# Reviewing nanobody mutations against a Burkholderiales transcriptional regulator

The nanobody covers a mostly helical surface of a transcriptional regulator from Burkholderiales, where exposed hydrophobic side chains lie among charged and polar ones. All structures and outcomes described here are computed, and none is measured.

Target sequence: MTHPPIPEDLRRFVLTSVPSVPFLEALLLLRADPTQQWESAMLASRLYIRERVAGQLLSDLCKAGIAQPCDPPAAHCYRYEPVSEALRERIDRLADLYGRHLVEVTHLIHSSLERQAQQFADAFRLRKDE

Starting nanobody: QVQLVESGGGLVQAGASLRLSCAASGSILSSRMIIAGWYRQAPGKQRELVAAIAISYVATNYADSVKGRFTISRDRAKNMVYLQMNSLKPEDTAVYYCNFGGGESERFGFSWGQGTQVTVSS

Numbering runs sequentially along each chain, without an antibody scheme. At the start, CDR1 covers target Val21, Pro22, Leu102 and Thr106. CDR2 spans target Glu25, Leu28, Leu29, Leu47, Tyr98 and Leu102, while CDR3 reaches target His110. Each variant is compared with the parent sequence, meaning the best design up to that point.

## S105N

The predicted affinity after S105N is essentially unaltered. Neither serine nor asparagine at this CDR3 position holds a steady contact with the target, which probably explains the tolerance. Binder Ile34 gains a contact with target Glu25, but the parent sequence stays.

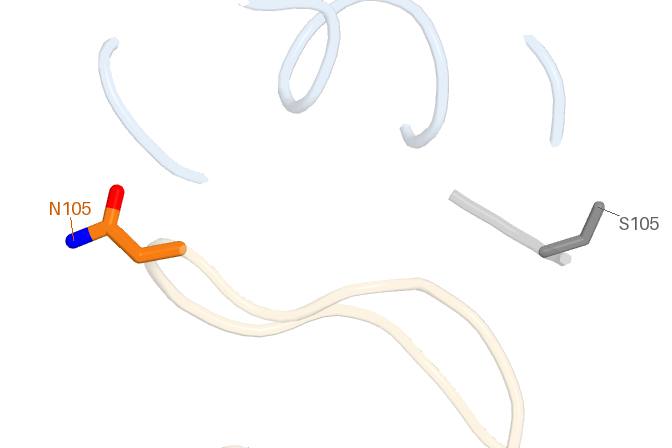
S105N is shown with no target residue close enough to draw; in the close-ups, old side chains are gray, new ones orange and target residues blue. Only one of the repeated predictions is pictured each time, with dashes for its possible hydrogen bonds; the text goes by what most predictions agree on, which may be fewer bonds.

## A52I

Relative to the parent sequence, A52I weakens the predicted association. In CDR2, the alanine only grazes target Leu102 and Val103, whereas isoleucine rests against both. Binder Asn61 also gains target Val103, but binder Ile35 loses target Leu102. The larger side chain may displace a useful neighbor.

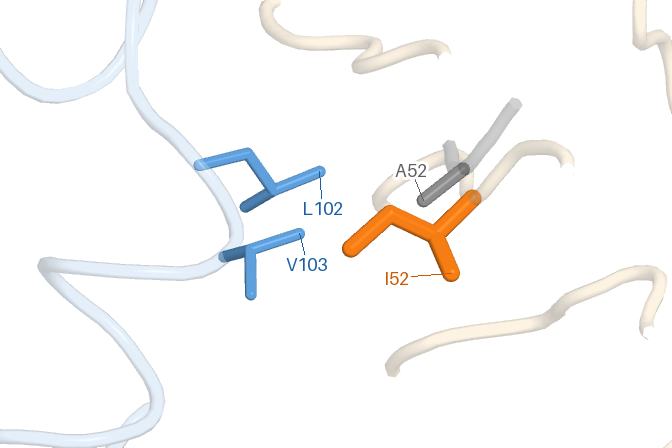
A52I is shown beside target Leu102 and Val103.

## A52Y, G102T and G103S

Predicted binding after A52Y, G102T and G103S is far worse than that of the parent sequence. The variant has no reliable placement on the target. Tyrosine may crowd the spot that isoleucine already suits poorly. Replacing the CDR3 glycines may also disturb the backbone hydrogen bond from binder Gly102 to target His110.

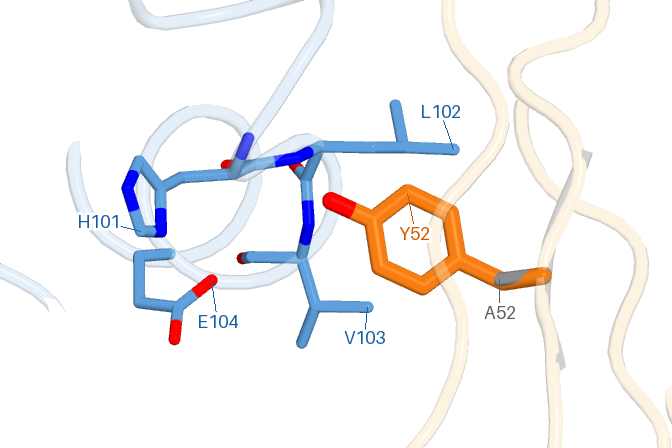
A52Y is shown near target His101, Leu102, Val103 and Glu104, with the variant overlaid on the parent's pose.

## N61I, G103H and R107F

Together, N61I, G103H and R107F make the nanobody a much poorer predicted binder, again with no dependable pose. In the parent, CDR2 Asn61 skims target Arg100 through Glu104, CDR3 Gly103 skims target His110, and CDR3 Arg107 has no steady partner. The added bulk or lost polarity could be responsible, but no mutation is isolated.

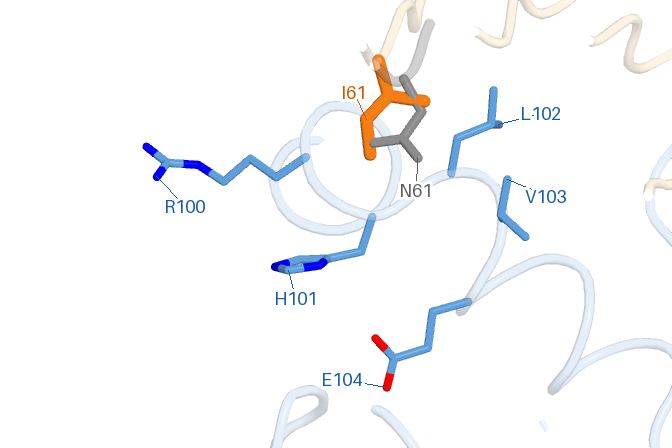
N61I is shown beside target Arg100 through Glu104.

## S30G, S56G and E104R

Predicted affinity is compromised by S30G, S56G and E104R. CDR2 Ser56 hydrogen-bonds to target Glu25 through both backbone and side chain, and touches target Leu29. Glycine offers only backbone bonds, to target Glu25 and Arg46. CDR1 position 30 loses its light contact around target Tyr48, while the new CDR3 Arg104 meets target His107. Losing the Ser56 hydroxyl is a plausible cause, though untested alone.

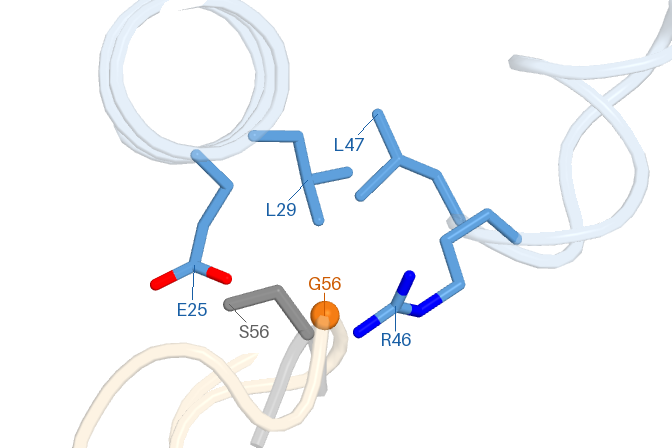
S56G is shown with target Glu25, Leu29, Arg46 and Leu47.

## I55L

The I55L mutation weakens the modelled association with the target. This CDR2 leucine keeps the isoleucine's contact with target Leu47 and adds target Tyr48, which binder Ile28 now reaches too. These gains do not explain the decline, and the starting design remains the parent sequence.

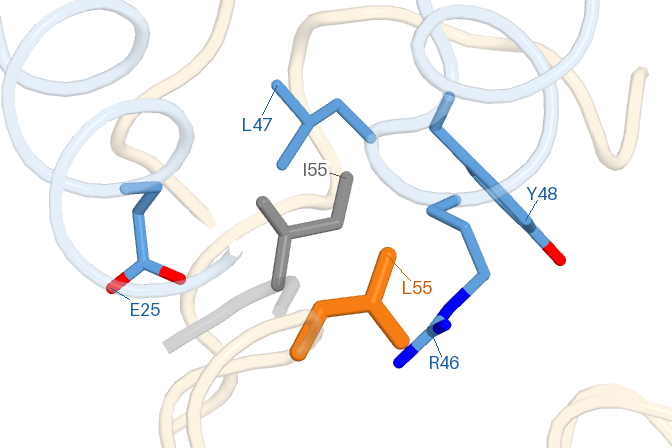
I55L is shown among target Glu25, Arg46, Leu47 and Tyr48.

## A54I, N61F and G102N

With A54I, N61F and G102N, binding is expected to be far worse than the parent's, and no credible pose emerges. CDR2 Ala54 lies just within reach of target Glu25, Tyr98 and Leu102. Larger side chains here and at binder position 61 may not fit, and replacing binder Gly102 may disrupt its bond to target His110.

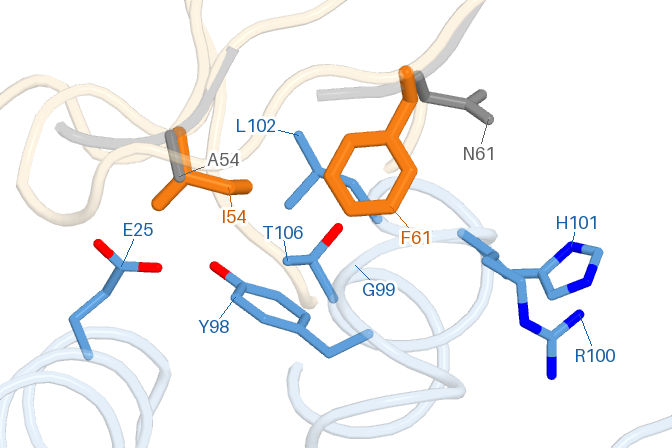
A54I and N61F are shown near target Glu25, Tyr98 through Leu102, and Thr106, with the variant overlaid on the parent's pose.

## A54S

Relative to the parent sequence, A54S makes the nanobody a better predicted binder. Where alanine merely brushes target Glu25, serine forms a hydrogen bond to it. A hydroxyl adds little volume and is a good donor for a carboxylate, which likely accounts for the gain. This variant becomes the parent sequence.

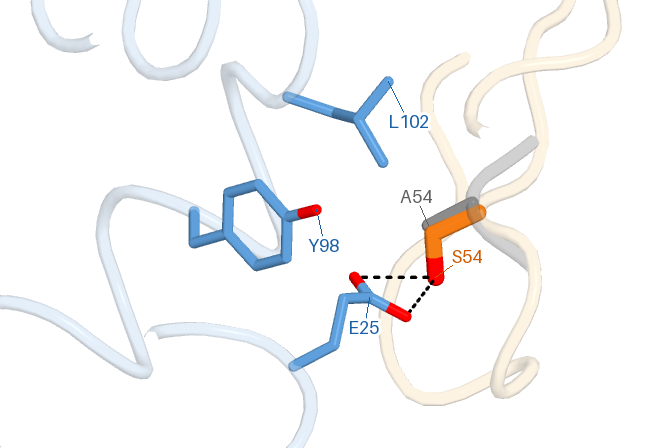
A54S is shown with target Glu25, Tyr98 and Leu102.

## S54V

Predicted affinity is severely compromised by S54V, leaving no trustworthy pose. Valine's side chain cannot hydrogen-bond to target Glu25. Since alanine also lacks that bond yet supports a pose, branched bulk is probably an additional problem, consistent with the earlier variant carrying isoleucine here.

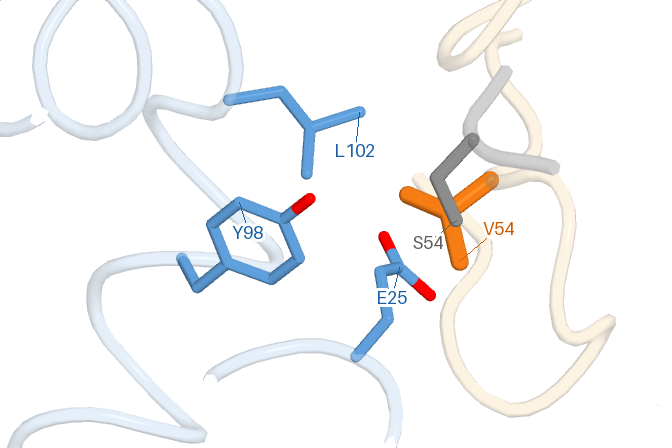
S54V is shown with target Glu25, Tyr98 and Leu102.

## I55F

Compared with the parent sequence, I55F loosens the predicted association. Binder Ile55 now sits against target Leu47 and Tyr48, whereas phenylalanine makes only glancing contact with target Glu25 and Leu47. Given the leucine result, this site seems to need a particular shape as well as hydrophobicity.

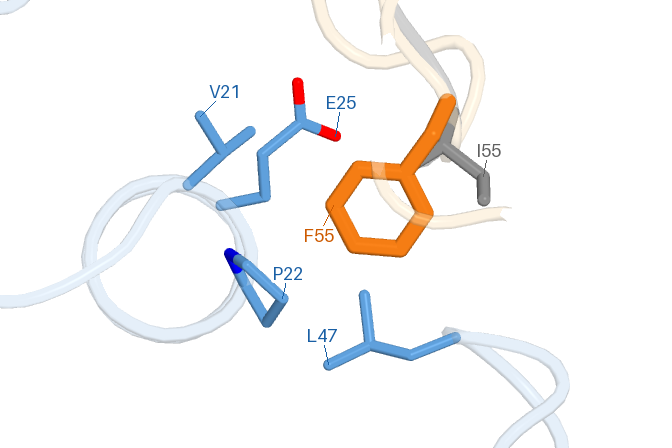
I55F is shown near target Val21, Pro22, Glu25 and Leu47, with the parent overlaid on the new pose.

## R32E, V58G and F108L

Modelled binding after R32E, V58G and F108L falls far below the parent's. CDR1 position 32 has no steady contact with either charge, and CDR3 Leu108 reaches target His107 and His110, unlike the phenylalanine. In CDR2, glycine gives up the contacts of Val58 with target Leu28 and Leu29, and binder Ser56 loses its bonds to target Glu25. Removing valine may unseat the loop, although the mutations arrive together.

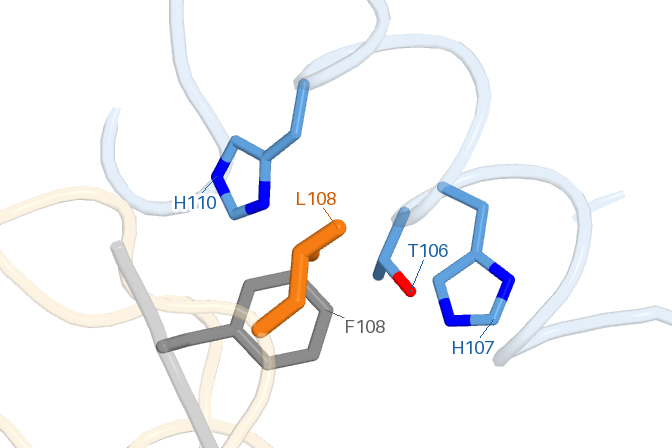
F108L is shown near target Thr106, His107 and His110, with the parent overlaid on the new pose.

## R32E, F108L and F110D

The combination of R32E, F108L and F110D makes the nanobody a stronger predicted binder. Binder Leu108 now finds a hydrophobic partner in target Val103, while positions 32 and 110 (CDR3) have no steady contacts before or after. Binder Arg107 gains target His110 and binder Ile55 gains target Glu25, though binder Ile35 loses target Thr106.

No single mutation can take the credit, and all are carried into the new parent sequence. The contrast with the previous variant casts suspicion on V58G, but F110D also differs between them.

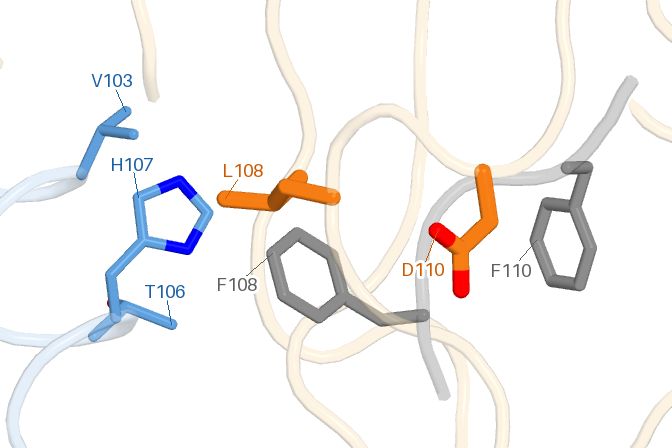
F108L and F110D are shown near target Val103, Thr106 and His107, with the previous parent overlaid on the new pose.

## N61L, R107Y and L108Y

Predicted affinity drops sharply with N61L, R107Y and L108Y. Binder Asn61 now hydrogen-bonds to the backbone of target Arg100, a residue that leucine can only lean against. Binder Tyr107 loses target His110, and Tyr108 trades target Val103 for His107. Binder Ile55 also leaves target Glu25 and Leu47, suggesting a disturbance beyond the mutated sites.

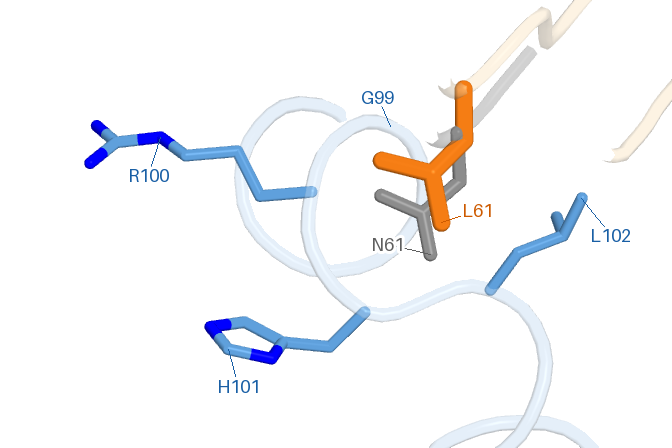
N61L is shown beside target Gly99, Arg100, His101 and Leu102.

## I35L, S56G and E106G

Relative to the parent sequence, I35L, S56G and E106G greatly weaken the computed association. CDR1 Leu35 extends from target Leu102 to Val103 and Thr106, while binder Leu108 loses target Val103, perhaps through competition. CDR3 position 106 remains without a steady contact. Binder Gly56 keeps the backbone bond to target Glu25 but loses the side-chain bond and target Leu29, again suggesting a role for serine.

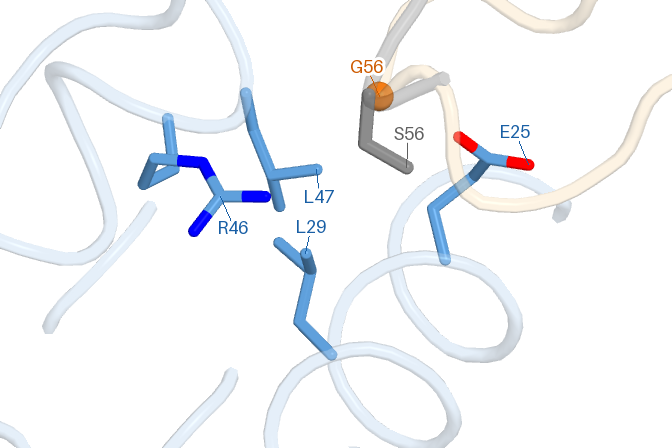
S56G is shown with target Glu25, Leu29, Arg46 and Leu47.

## G103D

Binding after G103D is predicted to be worse than the parent's. The backbone of CDR3 Gly103 now hydrogen-bonds to target His110, whereas aspartate lies against target His107 without that bond. Binder Ile55 loses target Glu25 and Leu47, and binder Ser30 loses target Tyr48. Glycine may permit a backbone shape that aspartate disfavors.

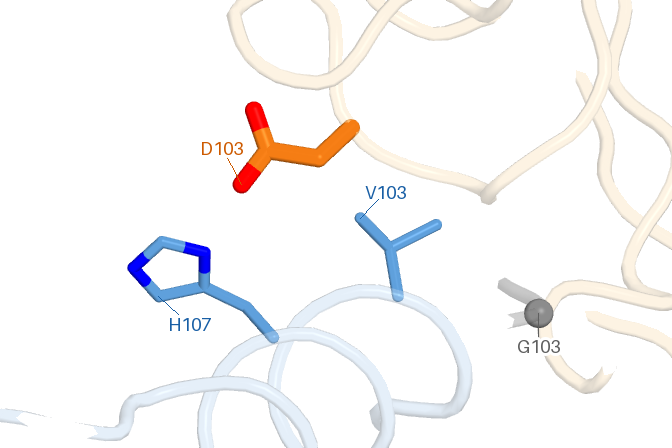
G103D is shown near target Val103 and His107, with the parent overlaid on the new pose.

## I55H, R107Y and L108Y

Introducing I55H, R107Y and L108Y makes the nanobody a far poorer predicted binder. Binder His55 replaces isoleucine's packing with hydrogen bonds involving target Glu25 and the Leu47 backbone. Binder Tyr107 keeps target His110, but Tyr108 loses target Val103. The pose shifts, and binder Ile34 leaves target Val21 and Pro22. The new polar bonds seem not to offset the lost packing, though the causes cannot be separated.

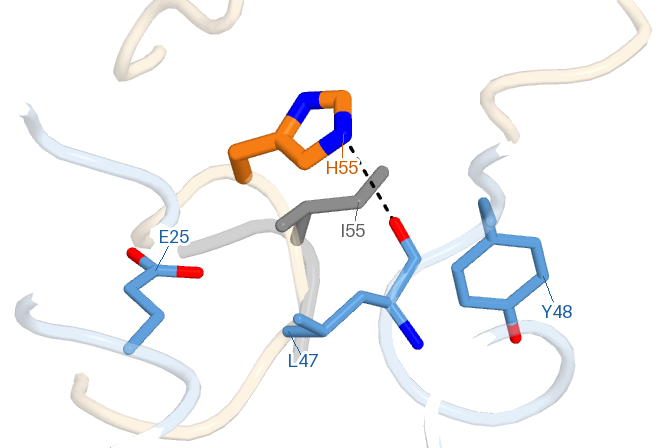
I55H is shown with target Glu25, Leu47 and Tyr48.

## The final design

The best design carries R32E, A54S, F108L and F110D. Its interface is confidently modelled, and its predicted binding is far better than the starting nanobody's.

Final sequence: QVQLVESGGGLVQAGASLRLSCAASGSILSSEMIIAGWYRQAPGKQRELVAAISISYVATNYADSVKGRFTISRDRAKNMVYLQMNSLKPEDTAVYYCNFGGGESERLGDSWGQGTQVTVSS

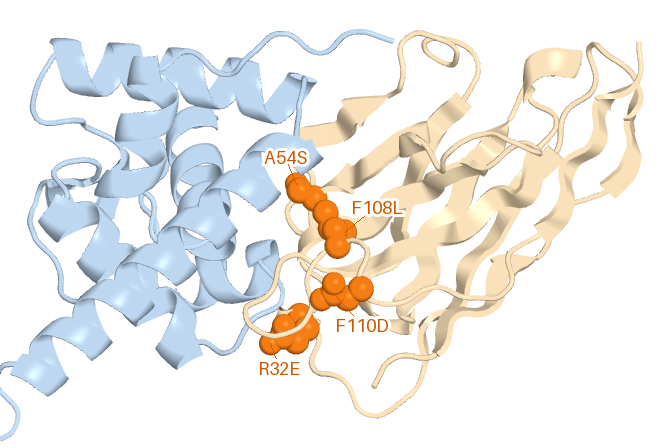
The final complex is shown with the target pale blue, the binder pale orange and side chains differing from the start as orange spheres.

## What this target wants

The predictions favor small hydrogen-bond donors around target Glu25, supplied by binder Ser54 and Ser56. Ser54 is the only gain traced to a single mutation.

Compact hydrophobic side chains carry the surrounding interface. Binder Ile55 covers target Leu47 and Tyr48, binder Val58 covers target Leu28 and Leu29, and binder Ile34 covers target Val21 and Pro22. Binder Ile35 and Ala59 meet target Leu102, while binder Leu49 and Leu108 meet target Val103.

The favored design also bonds to the target's backbone, with binder Ser30 reaching target Tyr48, binder Asn61 reaching target Arg100 and framework Arg76 reaching target Arg46. Binder Gly102 and Gly103 use their own backbones to bond to target His110.

The predictions argue against added bulk at binder position 52, branched side chains at 54, leucine or phenylalanine at 55, and aspartate at 103. Evidence against glycine at 56 or 58, hydrophobic residues at 61, replacements at 102, and tyrosines at 107 and 108 is less certain because it comes only from combined mutations. Extra contacts alone are a poor guide, so each should be weighed against what its neighbors lose.